# Redesigning a Minibinder Against Uroporphyrinogen-III Synthase

The target is uroporphyrinogen-III synthase from Haliscomenobacter.

Target sequence: MTIFISRQLSPDSPFYHLLPADKVKIIGESLVAFEVLEFGTLPEVDWCFFSSRNAVHFFFQGLKAAGLNLPSAVKLAVLGDGTAKALKQQGHVADFAGNGDPQTVGEAFGIVAAGQSVLFPRAAQSRESIQKILADAVTIFDLVVYNNVPRKDFVLPAADVLVFTSPLNAQAYFSCYPQQDGQTTVAIGQTTLQALTELGIKNVHTAATPTEEVLAEICKSQLAI

Starting binder sequence: MSLLEKALLEIFKARGEEFDIESIENPPSNLIVFDEDDQQYYTLVSAKLSDDKKTVKITFESDDGESEEYTFSREEIEKKIEEVAKKYR

In silico complex, binder last:
């Protein structure tokens, strides 16, 4: 039995110890990747707020690619410690550092930056969680600096069981491969289930808890059938 | 929902409405959450109540091996648990 899962698996994965190696071949591979999105100019702002490590990475990559520098007068804010570390790796120190929770940080930063303008480097598909909290306190300038997109460079063997860990992975797979008769599909959760339903995919099992253990147990149940 | 809110929701689903601060240290094993703001997967590594029981430290690890750490007062995390339960009942 061949199982595909839309995630690279560590050697310690439950997939390797819950499933019999003599009966199961496992292929773990993400079908999505980050794509940098270039920008040509920056608006005049008082602050630049980074809500993730990826936003920092792709923003500074985009500045370098455009031949731009961040003006020294622009103050820097970060959502949490991981983002602060990423900013330090770019040679900068945050003027405001939050605790990682968008609601708590948004309330605190909204007081600090009240009436000021703020640039928000973000993913194209960001929910904009902290921007929504700050909408009445600051003037928001969004800057899309990266995208999460389907890869085009994958070639996958036929599989008896497909396990999807995100809507985009499910979409990427079925854009290239039709569902086969007798093929079982497993969704990590409700948003992935909904994406599969919208793609017209039948015979879908959904994990009650989004863990590799639960996903592997669902796959194991298909061996008994 | 934020990364923290998604993790707390999954713990709440596993424990029901009797989820409390001291039970936070036993989250579902290898809980995977997707952060829709940064488009990144995280695994819940640990949630620890401090020795004096006044703070909670919650640690995630991204698929690229970087960690994200949250530190809250007990009161702050209890309020967040309540907000999550109320929002998604």
């Amino acid at each position: 039995m061949t199982i595909f899962i839309s995630r690279q698996l560590s050697p310690d994965s439950p997939f390797y110890h819950l499933l019999p190696a003599d009966k199961v071949k496992i292929i773990g591979e993400s079908l999505v990747a980050f794509e940098v999105l270039e920008f040509g100019t920056l608006p005049e702002v008082d602050w630049c707020f980074f809500s993730s490590r990826n936003a920092v990475h792709f923003f500074f990559q985009g500045l370098k690619a455009a031949g731009l520098n961040l003006p020294s007068a622009v103050k820097l804010a970060v959502l949490g410690d991981g983002t602060a570390k990423a900013l330090k790796q770019q040679g900068h120190v945050a003027d405001f550092a939050g605790n990682g929770d968008p609601q708590t940080v948004g309330e605190a930063f909204g007081i600090v930056a009240a009436g000021q303008s703020v640039l928000f480097p973000r993913a194209a598909q960001s929910r904009e969680s902290i921007q929504k909290i700050l909408a009445d306190a600051v003037t928001i300038f969004d800057l899309v600096v990266y995208n999460n997109v389907p890869r085009k460079d994958f070639v996958l063997p036929a599989a008896d069981v497909l396990v999807f860990t995100s809507p985009l992975n499910a979409q990427a797979y079925f854009s290239c491969y039709p569902q086969q008769d007798g093929q079982t599909t497993v969704a990590i959760g409700q948003t992935t289930l909904q994406a599969l339903t919208e793609l017209g995919i039948k015979n879908v099992h959904t994990a009650a808890t989004p863990t590799e253990e639960v996903l592997a147990e669902i796959c194991k149940s298909q061996l008994a059938i | 929902m934020s990364l923290l809110e998604k993790a707390l929701l999954e713990i709440f689903k596993a424990r029901g409405e009797e989820f409390d601060i001291e039970s936070i240290e036993n989250p579902p094993s290898n809980l995977i959450v997707f952060d829709e703001d940064d488009q990144q997967y995280y695994t819940l590594v640990s949630a620890k109540l401090s020795d004096d029981k006044k703070t909670v430290k919650i640690t995630f690890e991204s698929d690229d091996g970087e960690s994200e750490e949250y530190t809250f007062s007990r009161e702050e995390i209890e309020k967040k648990i309540e907000e999550v339960a109320k929002k998604y009942r």

The structures and the changes in binding described here are all computed with a structure prediction model; none has been measured.

## Trial 1: p.Asn30Tyr, p.Asp38Ser, p.Ser67Asn and p.Phe72Ser

According to the prediction, p.Asn30Tyr, p.Asp38Ser, p.Ser67Asn and p.Phe72Ser together make the binder no better or worse at holding the target, so the parent sequence stands. In the parent, loop residue Asn30 sits only loosely against the target's Pro210 and Thr211. Tyr30 lies against target residues Asp12, Ser13, Pro14 and Glu212 and hydrogen-bonds to the backbone of Asp12. Elsewhere, Ser38 loses contact with the target's Ser52 and Asn54, and Ser72 loses Phe72's packing against Asp101. Asn67, like Ser67, stays loosely near Gly82. The new contacts at position 30 may offset the losses at 38 and 72.

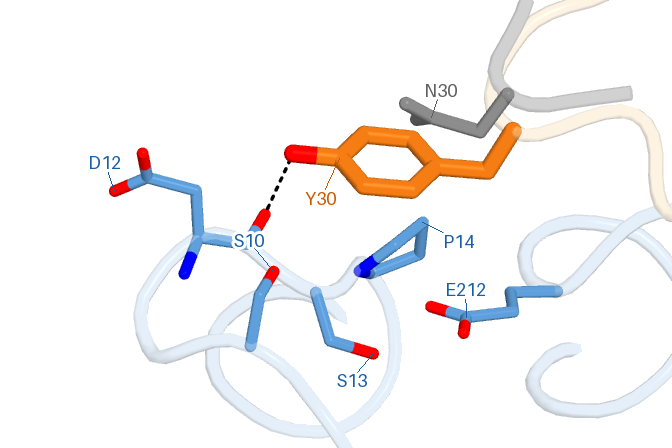
Close-up of p.Asn30Tyr, with the old side chain in gray, the new one in orange, and target residues Ser10, Asp12, Ser13, Pro14 and Glu212 in blue. Here and below, any dashes link polar atoms that lie close in one sampled model; the discussion ignores those that don't recur across predictions.

## Trial 2: p.Glu61Met

Consequence of p.Glu61Met: preserved binding, as predicted. The parent sequence is unchanged. Position 61 lies in a strand of the binder, and neither Glu61 nor Met61 makes a steady contact with the target. With no partner gained or lost at the site, a neutral result is unsurprising. The few new contacts lie elsewhere, such as a hydrogen bond from the binder's Thr43 to the target's Arg7.

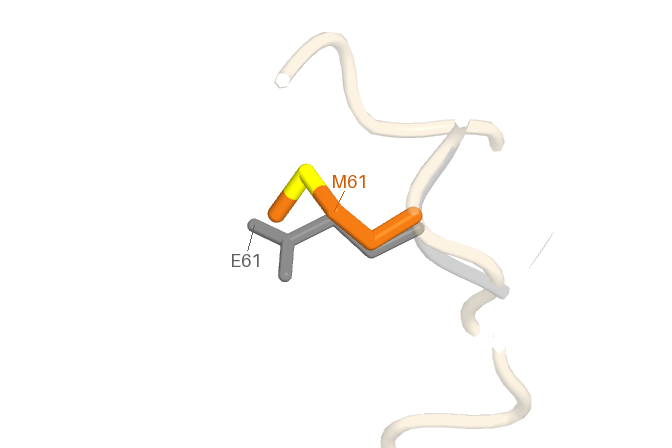
Close-up of p.Glu61Met, where no target residue is near enough to be drawn.

## Trial 3: p.Glu76Gln

The predicted affinity of the p.Glu76Gln variant for the target is maintained, and the parent sequence is kept. Residue 76 is in the binder's third helix. Glu76 has no steady target contact, and Gln76 only grazes the target's Asn99 and Thr104. The mutation removes a negative charge while keeping a polar side chain of similar size, which probably changes little where no firm contact exists.

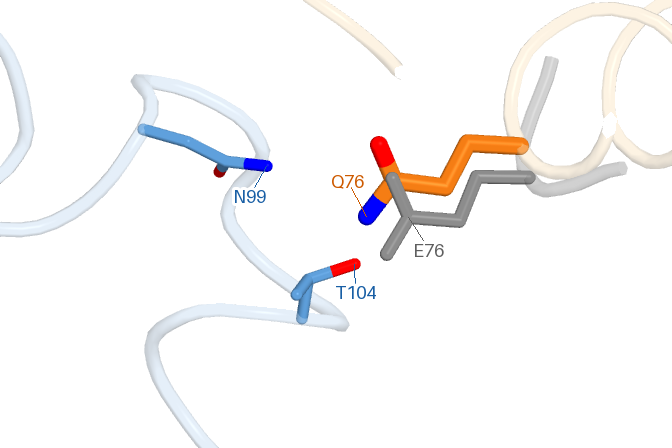
Close-up of p.Glu76Gln, with target residues Asn99 and Thr104.

## Trial 4: p.Ser29Pro and p.Asp63Glu

With p.Ser29Pro and p.Asp63Glu, the association of this binder with the target seems to improve in the prediction. Both mutations are carried forward in a new parent sequence. The local contacts do not explain the gain. Pro29, like Ser29, lies loosely near the target's Thr211 and Glu213, while Glu63 gives up the salt bridge that Asp63 makes with Arg7. Small gains appear elsewhere: the binder's Glu68 now rests on the target's Arg53, and Phe72 on Asn99. Since the two mutations arrive together, neither can be credited alone.

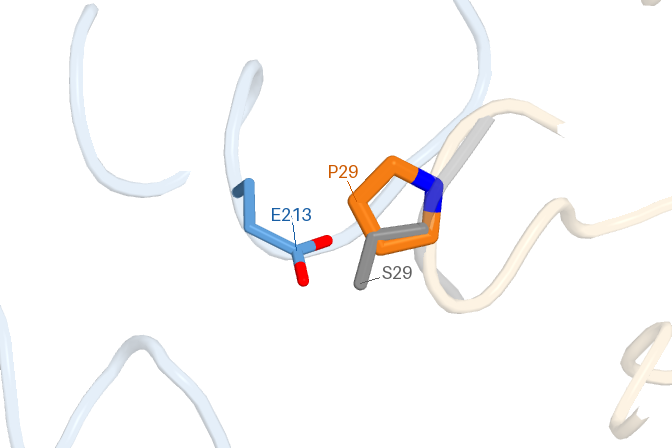
Close-up of p.Ser29Pro, with target residue Glu213.

## Trial 5: p.Glu61Met in the new parent

According to the prediction, p.Glu61Met makes the binder no better or worse at holding the target, and the parent sequence stays as it is. The mutation is the same as in Trial 2, but the background now contains Pro29 and Glu63. Again, neither Glu61 nor Met61 has a steady partner on the target. The one contact lost is distant from the mutation in sequence: the binder's Gln40 no longer packs against the target's Phe34. A nonpolar side chain probably adds little here unless it finds a surface to cover.

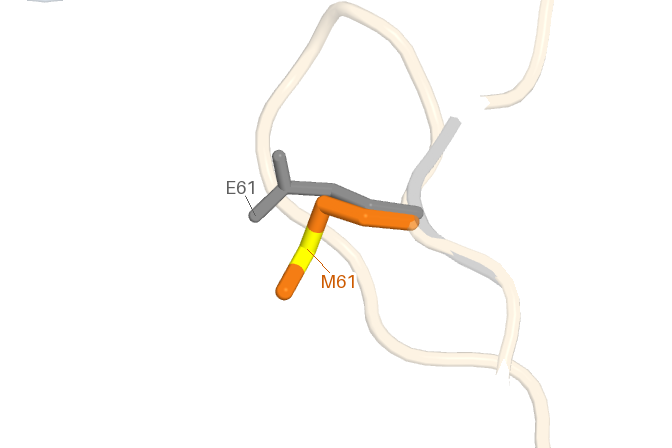
Close-up of p.Glu61Met in the new parent, where no target residue is near enough to be drawn.

## Trial 6: p.Ser62Asp

Consequence of p.Ser62Asp: preserved binding, according to the model, with no change of parent. Ser62, a strand residue, lies loosely by the target's Arg53. Asp62 forms a salt bridge with that arginine, a natural pairing of opposite charges. Yet the binder's Asp37 loses hydrogen bonds to Ser126 and to the backbone of Arg127, and Ile32 loses its packing on Thr211. These losses may cancel the benefit of the new salt bridge.

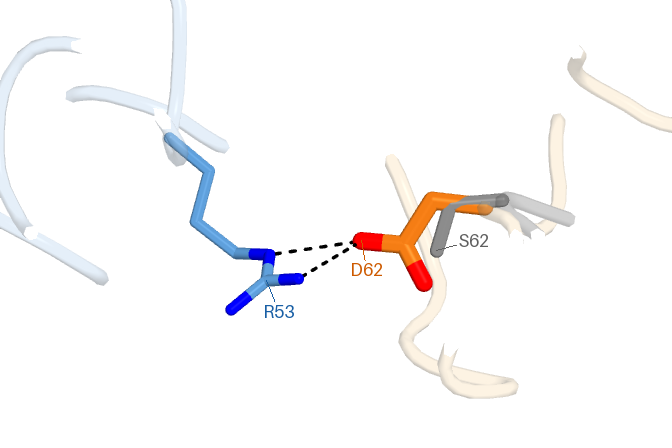
Close-up of p.Ser62Asp, with target residue Arg53.

## Trial 7: p.Glu61Met, p.Ser62Asp, p.Asp64Phe and p.Glu68Asp

The predicted affinity of the p.Glu61Met, p.Ser62Asp, p.Asp64Phe and p.Glu68Asp variant for the target increases, and all four mutations enter the parent sequence. Met61 now packs on the target's Leu9 and Ser10, and its backbone hydrogen-bonds to Arg7. Asp62 pairs with Arg53, as Asp68 does and Glu68 did before it. Phe64 replaces an aspartate loosely placed by Arg53 and packs on Ser30, Val32 and Phe34, a partly nonpolar patch that plausibly suits an aromatic ring. Met61 and Asp62 are each neutral alone in this same parent, so the gain may come from Phe64, Asp68 or the combination; the trial cannot separate them.

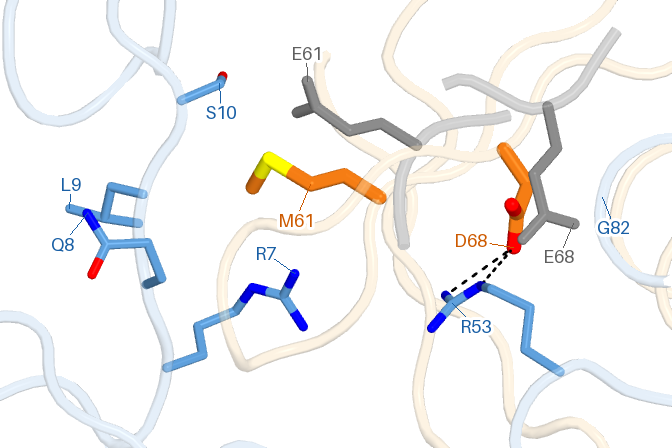
Close-up of p.Glu61Met and p.Glu68Asp, with target residues Arg7, Gln8, Leu9, Ser10, Arg53 and Gly82.

## Trial 8: p.Met61Leu and p.Glu76Ile

With p.Met61Leu and p.Glu76Ile, the association of this binder with the target seems to deteriorate in the prediction, and the parent sequence is retained. Leu61 has none of Met61's contacts with the target's Arg7, Leu9 and Ser10. In this parent Glu76 hydrogen-bonds to Asn99, whereas Ile76 merely grazes Asn99 and Thr104. Isoleucine's nonpolar side chain cannot replace that hydrogen bond, which may contribute to the loss. How much each mutation contributes remains unknown.

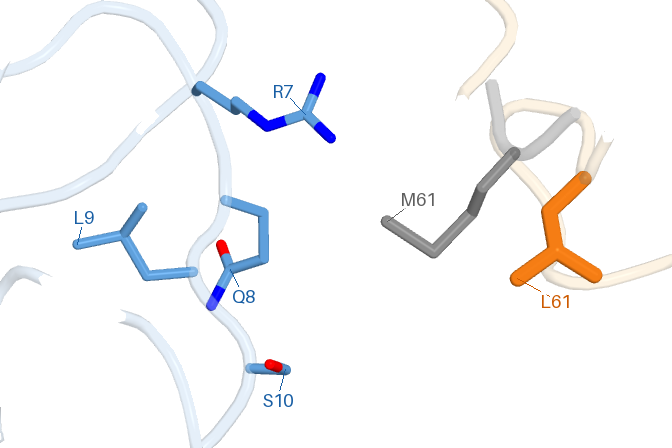
Close-up of p.Met61Leu, with target residues Arg7, Gln8, Leu9 and Ser10.

## Trial 9: p.Ile32Pro, p.Asp38Glu, p.Glu63Gln and p.Phe64Tyr

According to the prediction, p.Ile32Pro, p.Asp38Glu, p.Glu63Gln and p.Phe64Tyr together make the binder far worse at holding the target. The parent sequence is kept. Pro32 loses the backbone hydrogen bond that Ile32 shares with the target's Pro210. Glu63 contacts Arg7, Gln8, Ser30 and Asn169, but Gln63 swaps these for Phe34 and Asn148. Tyr64 still reaches Phe34 but leaves Ser30 and Val32, while Glu38 keeps most of Asp38's contacts. The loss of partners at positions 32 and 63 may account for much of the damage, though the four mutations are not separated.

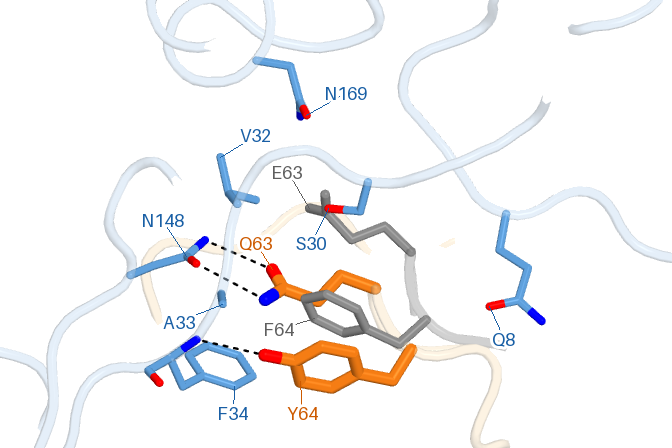
Close-up of p.Glu63Gln and p.Phe64Tyr, with target residues Gln8, Ser30, Val32, Ala33, Phe34, Asn148 and Asn169.

## Trial 10: p.Glu63Asp

Consequence of p.Glu63Asp: weakened binding, as predicted, so the parent sequence remains. This single mutation tests side-chain length at a loop position. Glu63 packs on the target's Arg7 and Ser30, hydrogen-bonds to Ser30 and Asn169, and shares a backbone hydrogen bond with Gln8. Asp63 forms a salt bridge with Arg7 but loses the other contacts. Having the same charge on a shorter side chain, aspartate probably cannot serve as many partners. The binder's Pro29 and Asn30 also lose contacts nearby.

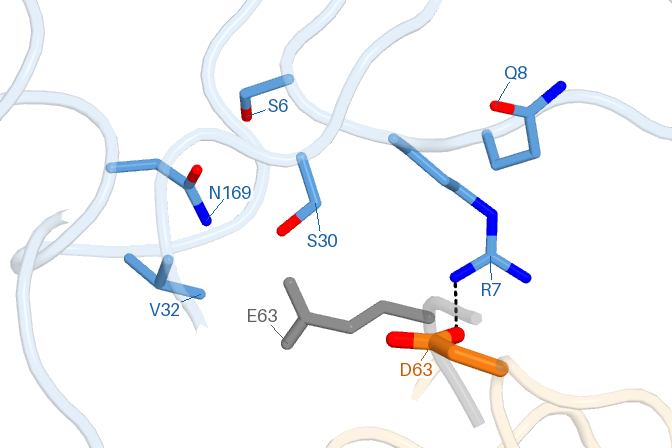
Close-up of p.Glu63Asp, with target residues Ser6, Arg7, Gln8, Ser30, Val32 and Asn169.

## Trial 11: p.Phe72Tyr

The predicted affinity of the p.Phe72Tyr variant for the target is maintained, and the parent sequence does not change. Phe72, on the binder's fourth strand, packs on the target's Asn99 and Asp101. Tyr72 keeps the contact with Asp101 but loses the one with Asn99. The two side chains share an aromatic ring and differ by one hydroxyl group, so the similar result is plausible.

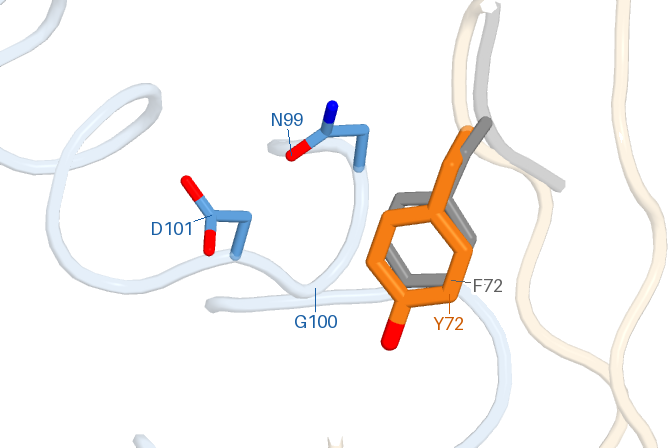
Close-up of p.Phe72Tyr, with target residues Asn99, Gly100 and Asp101.

## Trial 12: p.Asp37Glu, p.Gln39Asp, p.Glu63Asp and p.Phe72Tyr

With p.Asp37Glu, p.Gln39Asp, p.Glu63Asp and p.Phe72Tyr, the association of this binder with the target seems to deteriorate greatly in the prediction, leaving the parent sequence in place. Glu37 keeps hydrogen bonds to the target's Ser126 and Ser129 but loses the one to the backbone of Glu128. Asp39 loses Gln39's side-chain hydrogen bond to the backbone of Gln125. Alone, p.Glu63Asp is harmful and p.Phe72Tyr neutral, so the changes at 37 and 39 may add to the harm, although their shares cannot be told apart.

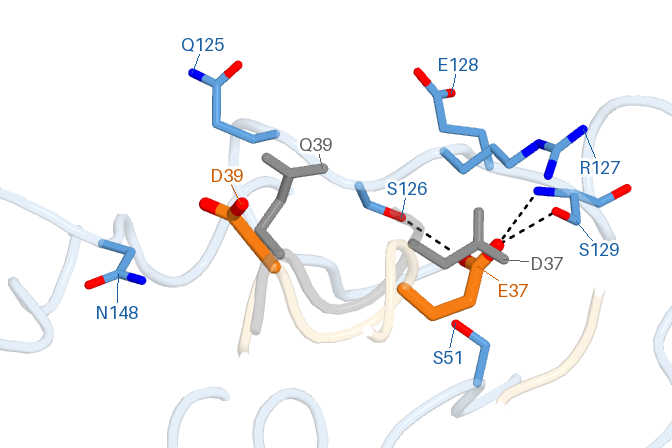
Close-up of p.Asp37Glu and p.Gln39Asp, with target residues Ser51, Gln125, Ser126, Arg127, Glu128, Ser129 and Asn148.

## Trial 13: p.Asp37Glu, p.Glu66His, p.Phe72Lys and p.Glu76Ala

According to the prediction, p.Asp37Glu, p.Glu66His, p.Phe72Lys and p.Glu76Ala together make the binder worse at holding the target, and the parent sequence is kept. Glu37 retains only a hydrogen bond to the target's Ser129. His66 loses Glu66's salt bridge with Arg53, and Ala76 loses Glu76's hydrogen bond to Asn99. Lys72 does gain a salt bridge with Asp81. That one new charge pair probably does not repay the contacts lost, but the share of each mutation is unresolved.

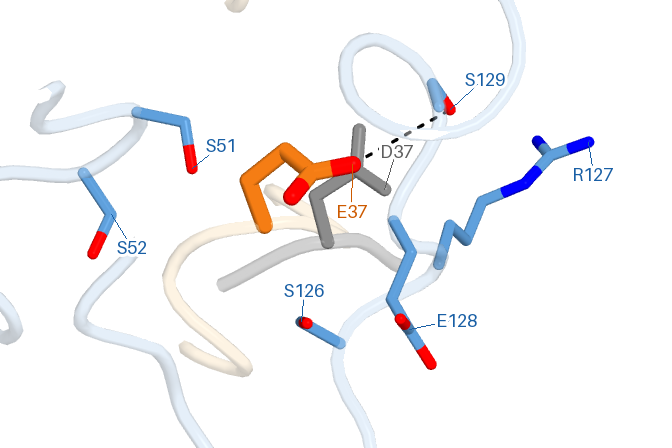
Close-up of p.Asp37Glu, with target residues Ser51, Ser52, Ser126, Arg127, Glu128 and Ser129.

## Trial 14: p.Asp37Lys

Consequence of p.Asp37Lys: greatly weakened binding, according to the model. The parent sequence stands. Asp37 is a loop residue that hydrogen-bonds to the target's Ser126, Glu128 and Ser129. Lys37 turns instead to Ser51 and Leu79, and the neighboring Glu36 of the binder loses its salt bridge with the target's Arg127. Reversing the charge near that arginine is likely unfavorable, since like charges repel.

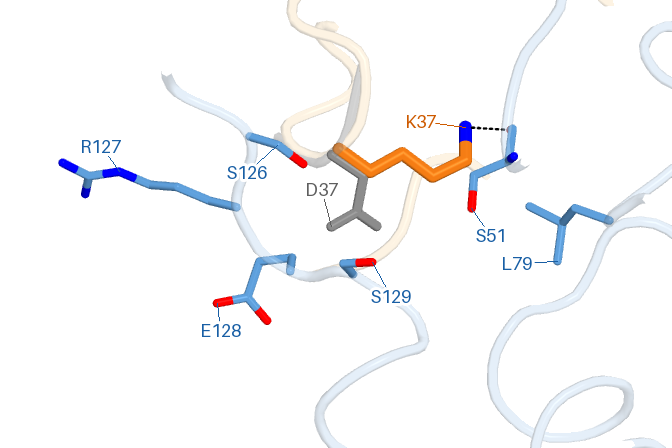
Close-up of p.Asp37Lys, with target residues Ser51, Leu79, Ser126, Arg127, Glu128 and Ser129.

## Trial 15: p.Asn30Gly

The predicted affinity of the p.Asn30Gly variant for the target increases, and the mutation joins the parent sequence. Gly30 loses Asn30's hydrogen bond to the target's Ser10 and its packing on Pro14 and Glu212, but keeps the backbone hydrogen bond with Glu212. Contacts alone do not explain the gain. Glycine's flexibility may let this loop settle more easily, but that is only a possibility.

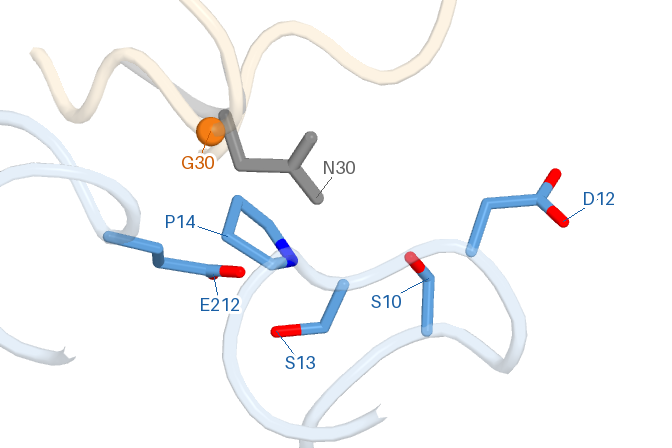
Close-up of p.Asn30Gly, with target residues Ser10, Asp12, Ser13, Pro14 and Glu212.

## The final design

The last candidate is the best overall, and its predicted binding is far better than that of the starting design. It carries p.Ser29Pro, p.Asn30Gly, p.Glu61Met, p.Ser62Asp, p.Asp63Glu, p.Asp64Phe and p.Glu68Asp.

Final binder sequence: MSLLEKALLEIFKARGEEFDIESIENPPPGLIVFDEDDQQYYTLVSAKLSDDKKTVKITFMDEFGESDEYTFSREEIEKKIEEVAKKYR

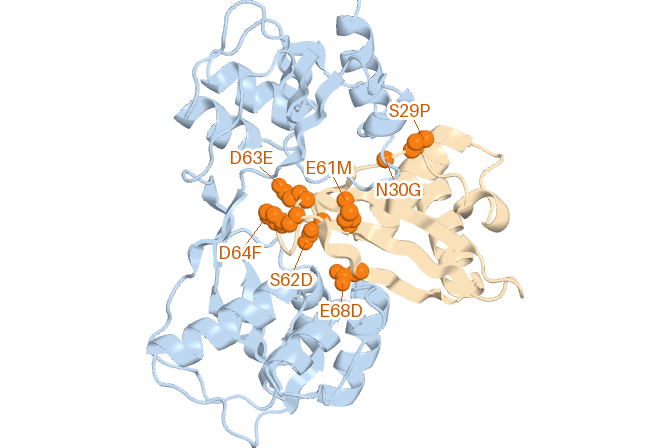
The whole final complex, with the target in pale blue, the binder in pale orange, and the side chains that differ from the start shown as orange spheres.

## What this target wants from a binder

The predictions favor a binder that meets the target's arginines with acidic side chains. In the final model, Asp62, Glu66 and Asp68 pair with Arg53, and Glu36 pairs with Arg127. Charge alone is not enough, however: Asp62 is neutral when added by itself.

Position 37 favors aspartate, whose hydrogen bonds reach Ser126, Glu128 and Ser129. Lysine there is strongly disfavored, and glutamate appears only in groups that do worse. Position 39 appears to suit glutamine, though aspartate is tried only alongside other mutations. At position 63, glutamate is preferred to aspartate in the later parent, where its longer side chain contacts Ser30 and Asn169.

Nonpolar side chains have their place beside Leu9 and the Val32 and Phe34 patch, where Met61 and Phe64 sit. Their benefit is seen only in combination. Position 72 is more tolerant, accepting tyrosine in place of phenylalanine.

The binder's backbone matters too. Gly30 and Ile32 hold Glu212 and Pro210 through backbone hydrogen bonds, so proline at 32 is a doubtful choice. At position 76, a polar side chain looks safer than isoleucine or alanine, although both of those are tested only in groups. Glu76 also lies close to Asp101, a like charge that Lys80 helps to balance. Above all, the predictions favor keeping well-connected residues and advise against trading several of them at once.